The target is Immunity protein 26 from Bradyrhizobium.

Target sequence: MQMKLPYEEGSIFAMPLRNGGFARGVVARSPRGGRVLLGYFFGARLETSASATLDDLHPNLAVAKIRFGDLGLIEGRWLVIGKVPNWHRKDWPIPDFVRRDPISRKAWLVRYLNDEPLRSVSEPLSGYDDMQLLESDGLYGAGAAEAKISKLLALQLN

Starting minibinder sequence: GLSLKELFILAFGLDEEEAEENVKDLKRAARAKKRARAAAGESSGSSSESDEETYREVASYYIPKDDKELHRLVVERLREELQ

A model of the two together, with the target as the first chain:
Amino acid sequence: MQMKLPYEEGSIFAMPLRNGGFARGVVARSPRGGRVLLGYFFGARLETSASATLDDLHPNLAVAKIRFGDLGLIEGRWLVIGKVPNWHRKDWPIPDFVRRDPISRKAWLVRYLNDEPLRSVSEPLSGYDDMQLLESDGLYGAGAAEAKISKLLALQLN
Amino acid sequence: GLSLKELFILAFGLDEEEAEENVKDLKRAARAKKRARAAAGESSGSSSESDEETYREVASYYIPKDDKELHRLVVERLREELQ
Repeated sequence: MQMKLPYEEGSIFAMPLRNGGFARGVVARSPRGGRVLLGYFFGARLETSASATLDDLHPNLAVAKIRFGDLGLIEGRWLVIGKVPNWHRKDWPIPDFVRRDPISRKAWLVRYLNDEPLRSVSEPLSGYDDMQLLESDGLYGAGAAEAKISKLLALQLN
Repeated sequence: GLSLKELFILAFGLDEEEAEENVKDLKRAARAKKRARAAAGESSGSSSESDEETYREVASYYIPKDDKELHRLVVERLREELQ
């Protein structure tokens, strides 16, 4: 008997925020067997996890697009609350990322062409201080994702 | 040397809170993997070779594939901080 994941590509989830409330996210990529996913995370803090709508979850409105571990979803701390209607993964592209090595002071633009978040297809060298708008080519654990998104949404309130 | 938290901050641009959460997640994953390997009979008993393989595998989920020096540092720090 195979264990069934509580999410799929296109799942909308509610992630608890550090200062109360929830943020919505979308599972944009889920490799077979899960573990490391690509998530689009959205603003507008929700008071409860039960009040999601789908009409404001367009890809270009995400406040962050990060690779994250699925433990929050697996453990039930992040609740699946719906699915994007007419899901097409092509509408939710994998963004470019940056990898920096602080010891050598080298950096790379990391591009993914496949649906496996840990498999890049090109990594051209870049300047260490370039690409400040790109997310790191690292993995956010569930707690790190909560911290990051909480901070981003707090900045939006200003 | 740099701690795991400092490595995540410097290499990934995480802030202190984010890096600390990643460290907690990494350590939890490493402990769980050690436990699973021991239960499956793959451990040879002591903490040396079996733990090293476990730490290398777990670190590979956090460190990009081609950054061998960062991977080595994370494995080294993980071993030290889990003692």

All structures and binding outcomes described here are computed predictions, not measurements.

In round 1, L10I, applied to the starting binder, yields predicted binding about equal to that of the start. The binder's Leu10, in helix 1, rests against target Pro102, and Ile10 does the same, which suggests that this hydrophobic contact is indifferent to where the side chain branches. The starting design remains the current lead.

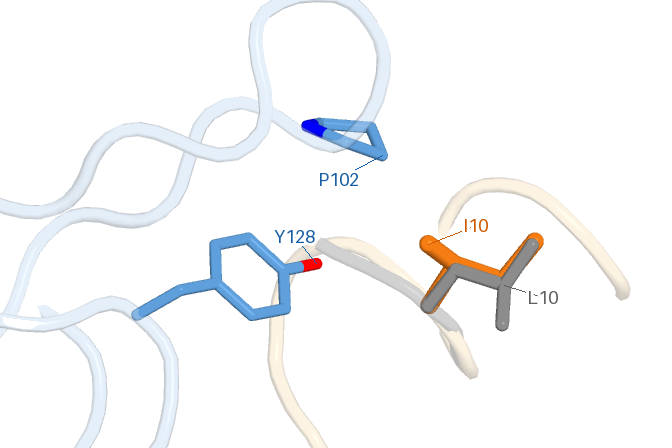
L10I beside target Pro102 and Tyr128, with the old side chain in gray, the new one in orange and target residues in blue. Here and below, any dashes link polar atoms that lie close in one sampled model; only those that persist from model to model count as bonds in the text.

In round 2, owing to F12W+E18H, the modelled complex weakens. The binder's Phe12 lies against target Ser136 and Gly138, whereas Trp12 keeps only Gly138. In helix 2, His18 retains Glu18's contact with target Lys148 and adds Tyr140, but gives up the salt bridge to Lys151, as does binder Asp15. Lost charge pairing is a plausible cause, although neither substitution is tested alone. The pair is dropped.

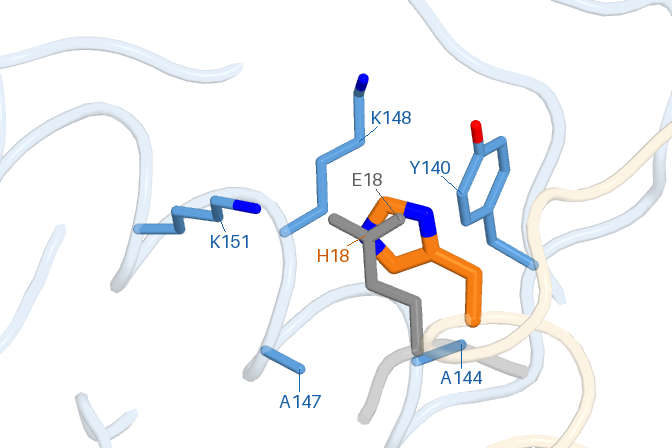
E18H among target Tyr140, Ala144, Ala147, Lys148 and Lys151.

In round 3, the binder bearing L10R+K65P is predicted to stick to the target better than the current lead. Binder residue 10 trades its contact with target Pro102 for one with Ile103, while loop residue 65 makes no lasting contact as either lysine or proline. The longer reach of arginine or a loop stiffened by proline could help, but their effects cannot be separated. Both are carried forward.

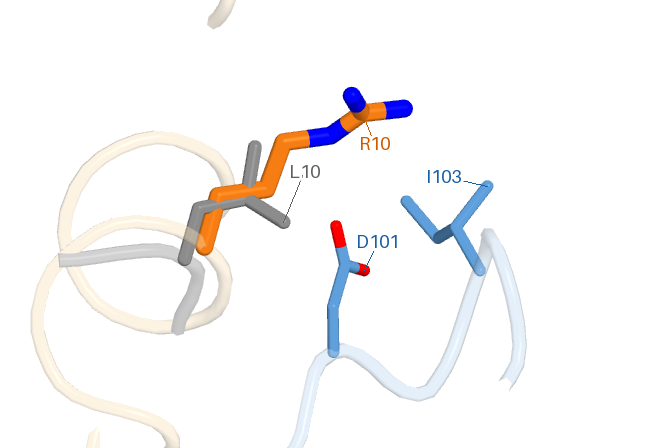
L10R near target Asp101 and Ile103, with the old binder superimposed on the new pose.

In round 4, I9M+N22R yields a far looser predicted binder. In the current lead, Ile9 only grazes target Pro102, while Asn22 hydrogen-bonds to the target backbone at Leu139 and Gly141. The variant cannot be placed reliably on the target, so its contacts are unknown. A long, charged arginine probably fits poorly where a short amide meets the backbone, though I9M may contribute. Neither is kept.

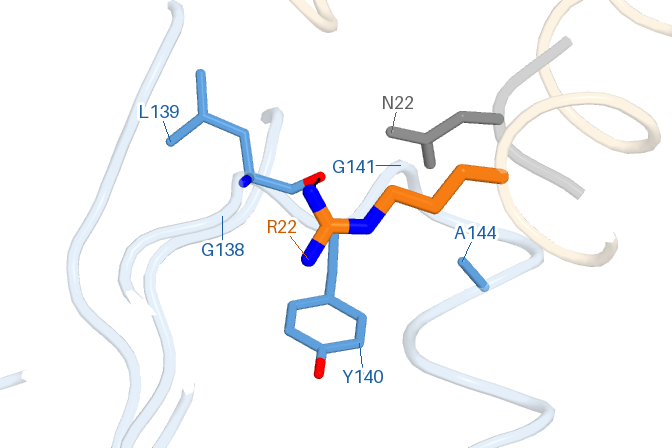
N22R beside target Gly138, Leu139, Tyr140, Gly141 and Ala144.

In round 5, F12Q+Y61W strengthens the modelled complex. The binder's Gln12 preserves Phe12's backbone hydrogen bond to target Ser136 and its contact with Gly138, and adds a hydrogen bond to the Leu139 backbone that a phenyl ring cannot make. In binder helix 3, Tyr61 lay against target Leu71, whereas Trp61 lies against Arg35, a suitable partner for a broad indole ring. Binder Pro64 and Pro65 also settle onto target Leu139 and Leu118, respectively. Either substitution may account for the gain, and both enter the current lead.

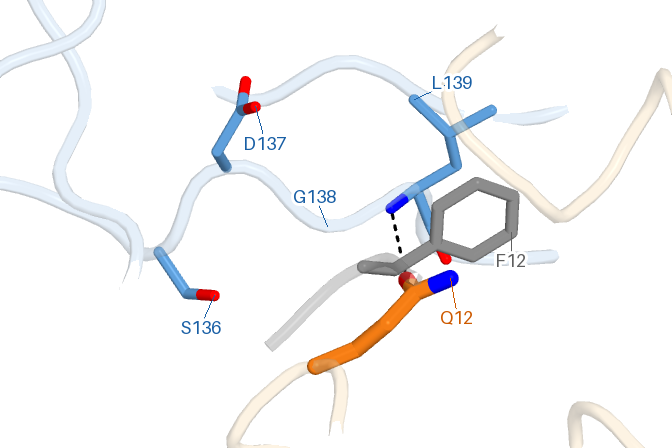
F12Q alongside target Ser136, Asp137, Gly138 and Leu139.

In round 6, the binder bearing G13Y+E18W is expected to hold the target less well than the current lead. Its Gly13 only skims target Ser136, while Tyr13 makes a backbone hydrogen bond there and reaches Arg99, Arg100 and Asp101. Trp18 spreads over target Tyr140, Ala147, Lys148 and Lys151 but cannot form Glu18's salt bridge, and binder Gln12 loses its hydrogen bonds. The added bulk apparently fails to repay the lost polar contacts, and the pair is set aside.

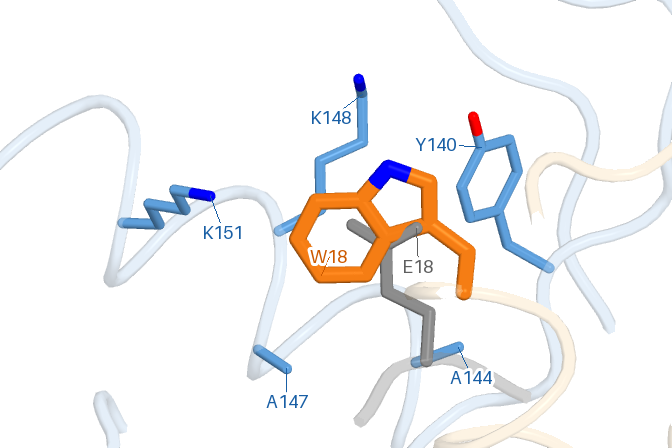
E18W with target Tyr140, Ala144, Ala147, Lys148 and Lys151.

In round 7, S60P yields a much looser binder in the prediction. The binder's Ser60 has only glancing contact with target Leu139. Pro60 meets target Arg35, but the salt bridge from binder Glu17 to target Arg18 disappears, along with the packing of binder Tyr62 and Pro64. Proline lacks a backbone amide hydrogen and may distort this end of helix 3. Ser60 is retained.

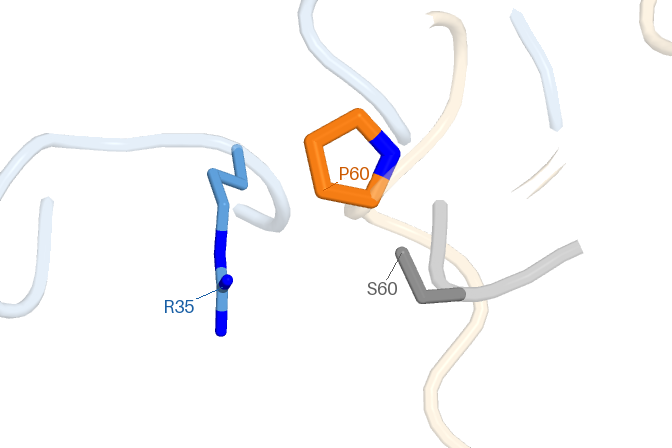
S60P near target Arg35, with the old binder overlaid on the new pose.

In round 8, owing to E18G+D25Y, the computed complex weakens. The binder's Gly18 has no side chain to replace Glu18's contacts with target Lys148 and Lys151. Tyr25 hydrogen-bonds to target Arg18 and touches Gly143, but forfeits Asp25's hydrogen bonds to the backbone of Ala142 and Gly143. The binder shifts, and its Asp15 and Glu17 lose salt bridges to target Lys151 and Arg18, respectively. Removing acids from this face probably hurts, and glycine may also loosen helix 2. The current lead stands.

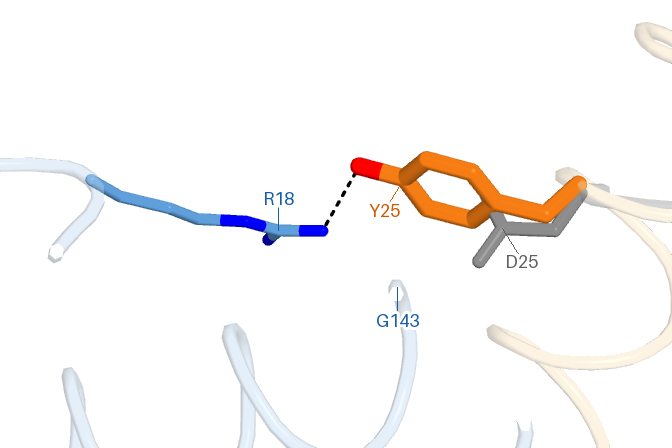
D25Y near target Arg18 and Gly143, with the old binder superimposed on the new pose.

In round 9, the binder bearing R10K+Y62R is predicted to stick far worse than the current lead. Its Arg10, by now only brushing target Arg100 and Pro102, becomes a lysine with no persistent contact. Tyr62 sat against target Gly141, whereas Arg62 scarcely reaches Arg67, Arg99 and Leu139, and binder Pro64 and Pro65 lose their packing. Replacing a ring with a positive charge near target arginines seems the likelier cause, although it is not isolated. Both substitutions are discarded.

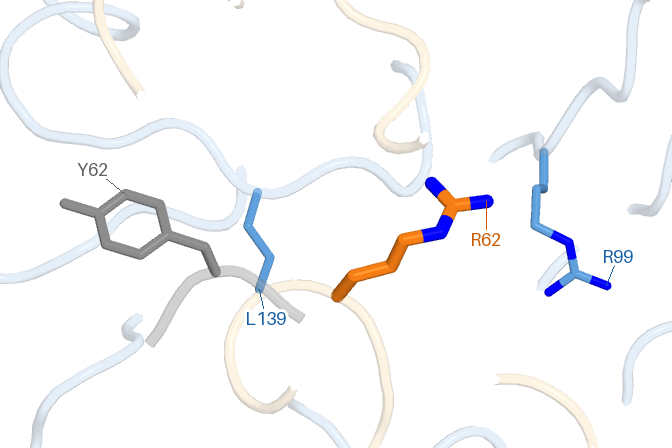
Y62R near target Arg99 and Leu139, with the old binder overlaid on the new pose.

In round 10, L14V+E18Q yields a binder with far looser predicted binding. Its Leu14 leans on target Tyr140, while the shorter Val14 meets Gly138 instead. Gln18 contacts target Tyr140 and hydrogen-bonds to the Leu139 backbone, but the neutral amide cannot keep the salt bridge to Lys151. The pose moves, and binder Asp15 and Glu17 again lose salt bridges. This is consistent with a need for negative charge at position 18, though the smaller residue 14 may share the blame. Neither is adopted.

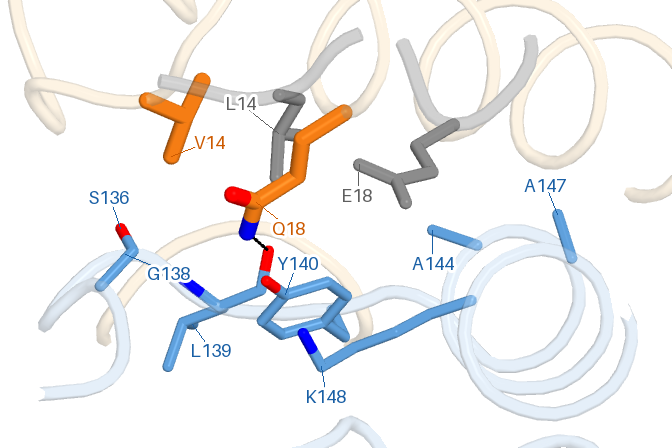
L14V+E18Q amid target Ser136, Gly138, Leu139, Tyr140 and Lys148.

In round 11, owing to E21K, the modelled complex weakens sharply. The binder's Glu21 forms a salt bridge with target Arg18 and fits against Gly143 and Ala144, whereas Lys21 finds no stable partner. The binder is displaced, and its Arg28 loses a salt bridge to target Glu75. This single substitution accounts for the loss, most likely by turning attraction to target Arg18 into repulsion. Glu21 stays.

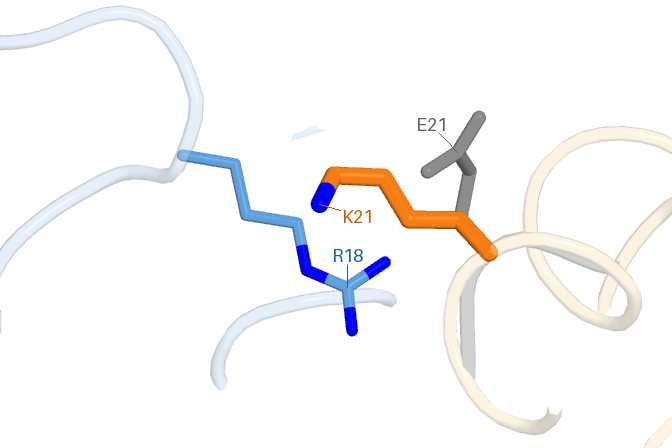
E21K near target Arg18, with the old binder superimposed on the new pose.

In round 12, the binder bearing D25S is expected to stick about as well as the current lead. Its Ser25 makes only slight contact with target Leu71 and lacks Asp25's hydrogen bonds to the backbone of Ala142 and Gly143. Those bonds may be dispensable, or their loss may be offset because binder Arg28 no longer sits near the like-charged target Arg77. The current lead keeps Asp25.

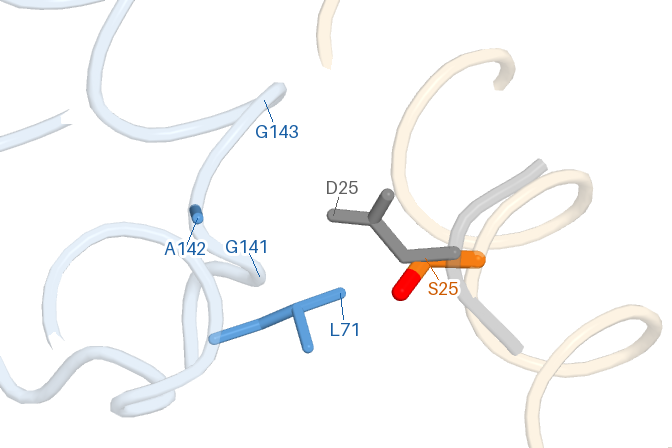
D25S beside target Leu71, Gly141, Ala142 and Gly143.

In round 13, Y62M yields a binder predicted to be roughly equivalent to the current lead. Its Met62 exchanges Tyr62's packing against target Gly141 for light contact with Leu71, Leu139 and Gly141. Binder Ala29 and Trp61 gain contact with target Leu71, and binder Asp25 pairs with target Arg77. A flexible nonpolar side chain thus seems an adequate stand-in for tyrosine, but it is not carried forward.

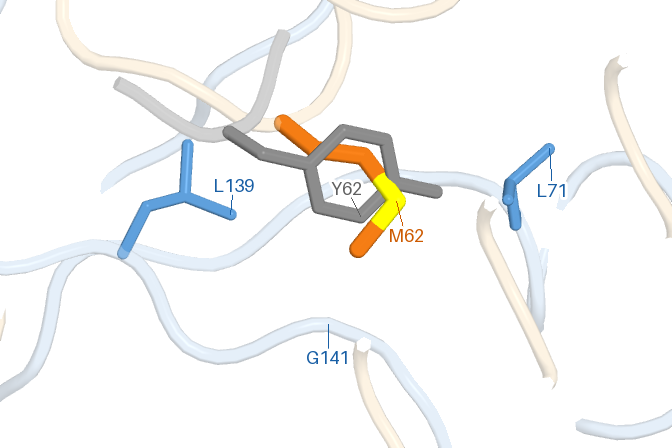
Y62M among target Leu71, Leu139 and Gly141.

In round 14, with K68P, the computed complex holds together much as before. Binder residue 68, in helix 4, does not consistently engage the target as lysine or proline, which probably explains the tolerance. Binder Asp66 comes near the like-charged target Asp137 without evident cost. The current lead is unchanged.

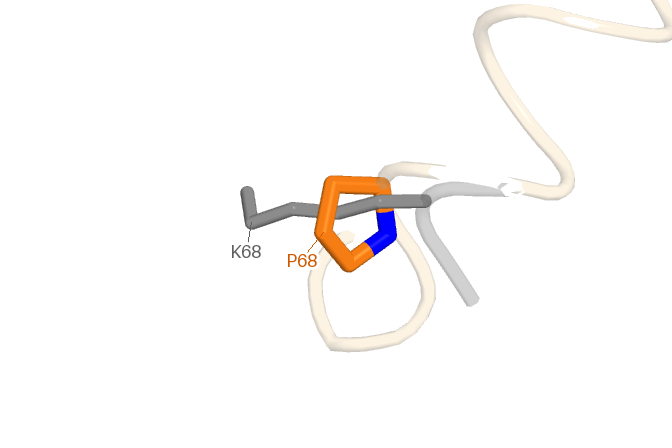
K68P, with no target residue near enough to be drawn.

In round 15, the binder bearing E17N+S60E is predicted to stick worse than the current lead. Its Glu17 forms salt bridges with target Arg18 and Lys151, whereas the shorter, neutral Asn17 merely grazes Ala147, and binder Glu18 also loses its bridge to Lys151. Glu60 gains a salt bridge to target Arg35, which apparently does not make up for those lost from helix 2, and it may carry a cost of its own. The pair is dropped.

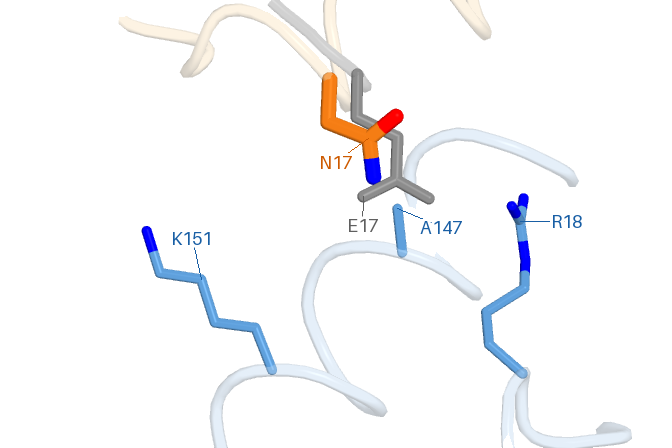
E17N beside target Arg18, Ala147 and Lys151.

In round 16, Y62Q yields a far looser predicted binder. Its Gln62 gives up Tyr62's packing and lightly touches target Leu71, Leu139 and Gly141, just as Met62 did, so these contacts do not explain the gap between the two. Elsewhere, binder Glu21 leaves target Ala144, and binder Asp66 loses a hydrogen bond to target Ser120. A polar amide is probably costly to bury between leucines that tolerate methionine. The substitution is rejected.

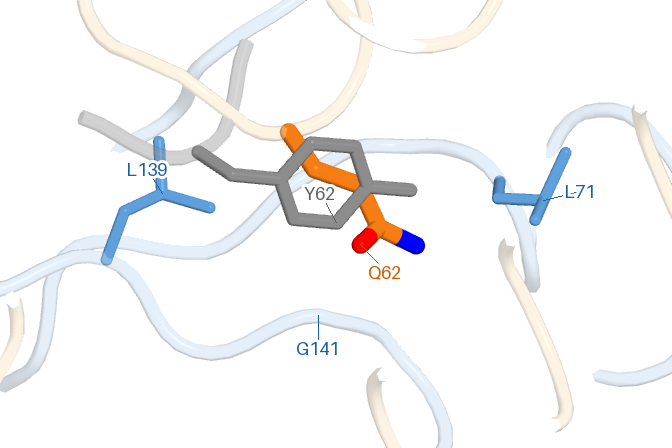
Y62Q among target Leu71, Leu139 and Gly141.

In round 17, owing to S60L+P65I, the modelled complex weakens. The binder's Leu60 reaches target Arg35, but Ile65 retains little of Pro65's contact with target Leu118, and binder Asp66 loses its hydrogen bond to target Ser120. The loop may need proline to hold its shape, or position 60 may disfavor a larger side chain. Neither substitution is kept.

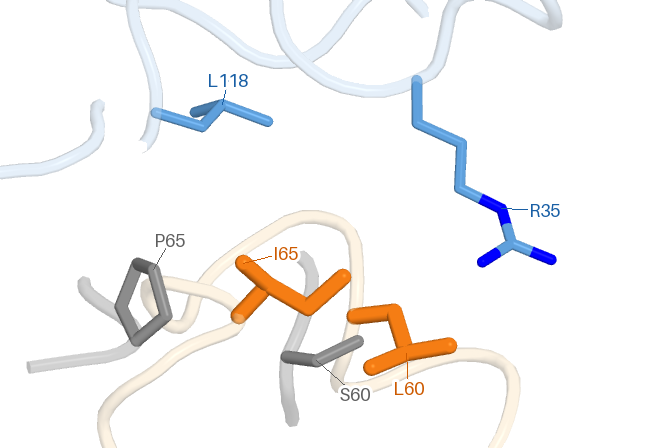
S60L+P65I with target Arg35 and Leu118.

In round 18, the binder bearing Y62F is predicted to stick better than the current lead. Its Phe62 keeps the contact with target Gly141 and adds Leu71, suggesting that a ring without a hydroxyl better suits this nonpolar patch. Binder Glu57 gains a salt bridge and a backbone hydrogen bond to target Arg35, although binder Asn22 and Asp25 lose their bonds to the target backbone at Leu139 and Ala142, respectively. Asp25 also pairs with target Arg77, but it did so with Met62 and Gln62, so that bridge alone cannot explain the gain. Y62F is carried forward.

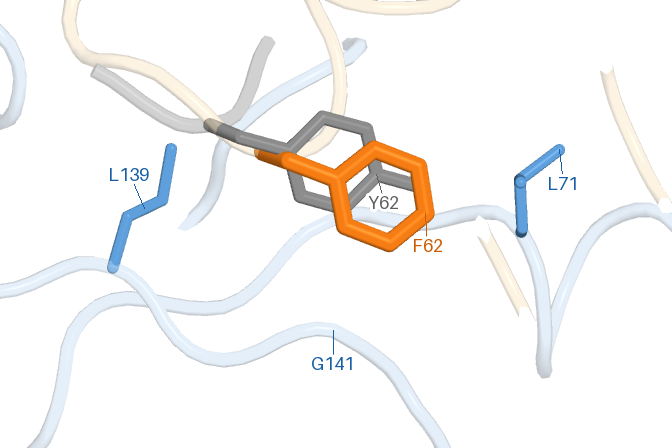
Y62F among target Leu71, Leu139 and Gly141.

The best design of the series carries L10R+F12Q+Y61W+Y62F+K65P. It is predicted to bind far better than the start, with a confidently modelled interface.

Final sequence: GLSLKELFIRAQGLDEEEAEENVKDLKRAARAKKRARAAAGESSGSSSESDEETYREVASWFIPPDDKELHRLVVERLREELQ

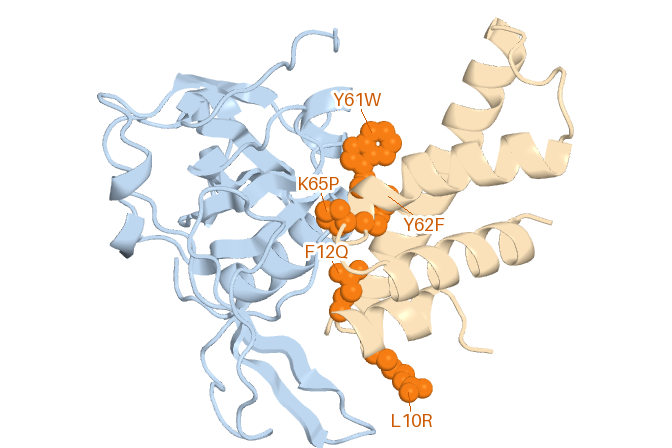
The whole final complex, with the target in pale blue, the binder in pale orange and the side chains that differ from the start as orange spheres.

The predictions favor a binder that presents an acidic face along helix 2 and the preceding loop. Binder Asp15 and Glu18 pair with target Lys151, and binder Glu17 and Glu21 with target Arg18. The evidence is clearest for Glu21, where charge reversal alone is very costly. Every replacement of Glu17 or Glu18 also fares worse, though always alongside another substitution. Where the target exposes its backbone, at Leu139 and Gly141, the favored design offers the amides of Gln12 and Asn22, while its Leu14 covers target Tyr140.

In helix 3, the predictions favor a hydrophobic side chain at binder position 62, against target Leu71 and Gly141. Phenylalanine ranks first, tyrosine and methionine follow, and glutamine falls far behind. Binder Glu57, Ser60 and Trp61 surround target Arg35 with an acid, a small hydroxyl and an aromatic ring, and binder Pro64 and Pro65 rest on target Leu139 and Leu118. Binder positions 10, 25 and 68 appear more permissive.

The predictions argue against neutralizing or reversing the acids that face target Arg18 and Lys151, and against proline at binder position 60 or a strongly polar residue at 62. Less certainly, they also disfavor arginine at binder position 22. New contacts alone are a poor guide: proline, glutamate and leucine at binder position 60 all reach target Arg35, yet each variant carrying one loses contacts elsewhere and is predicted to bind more weakly.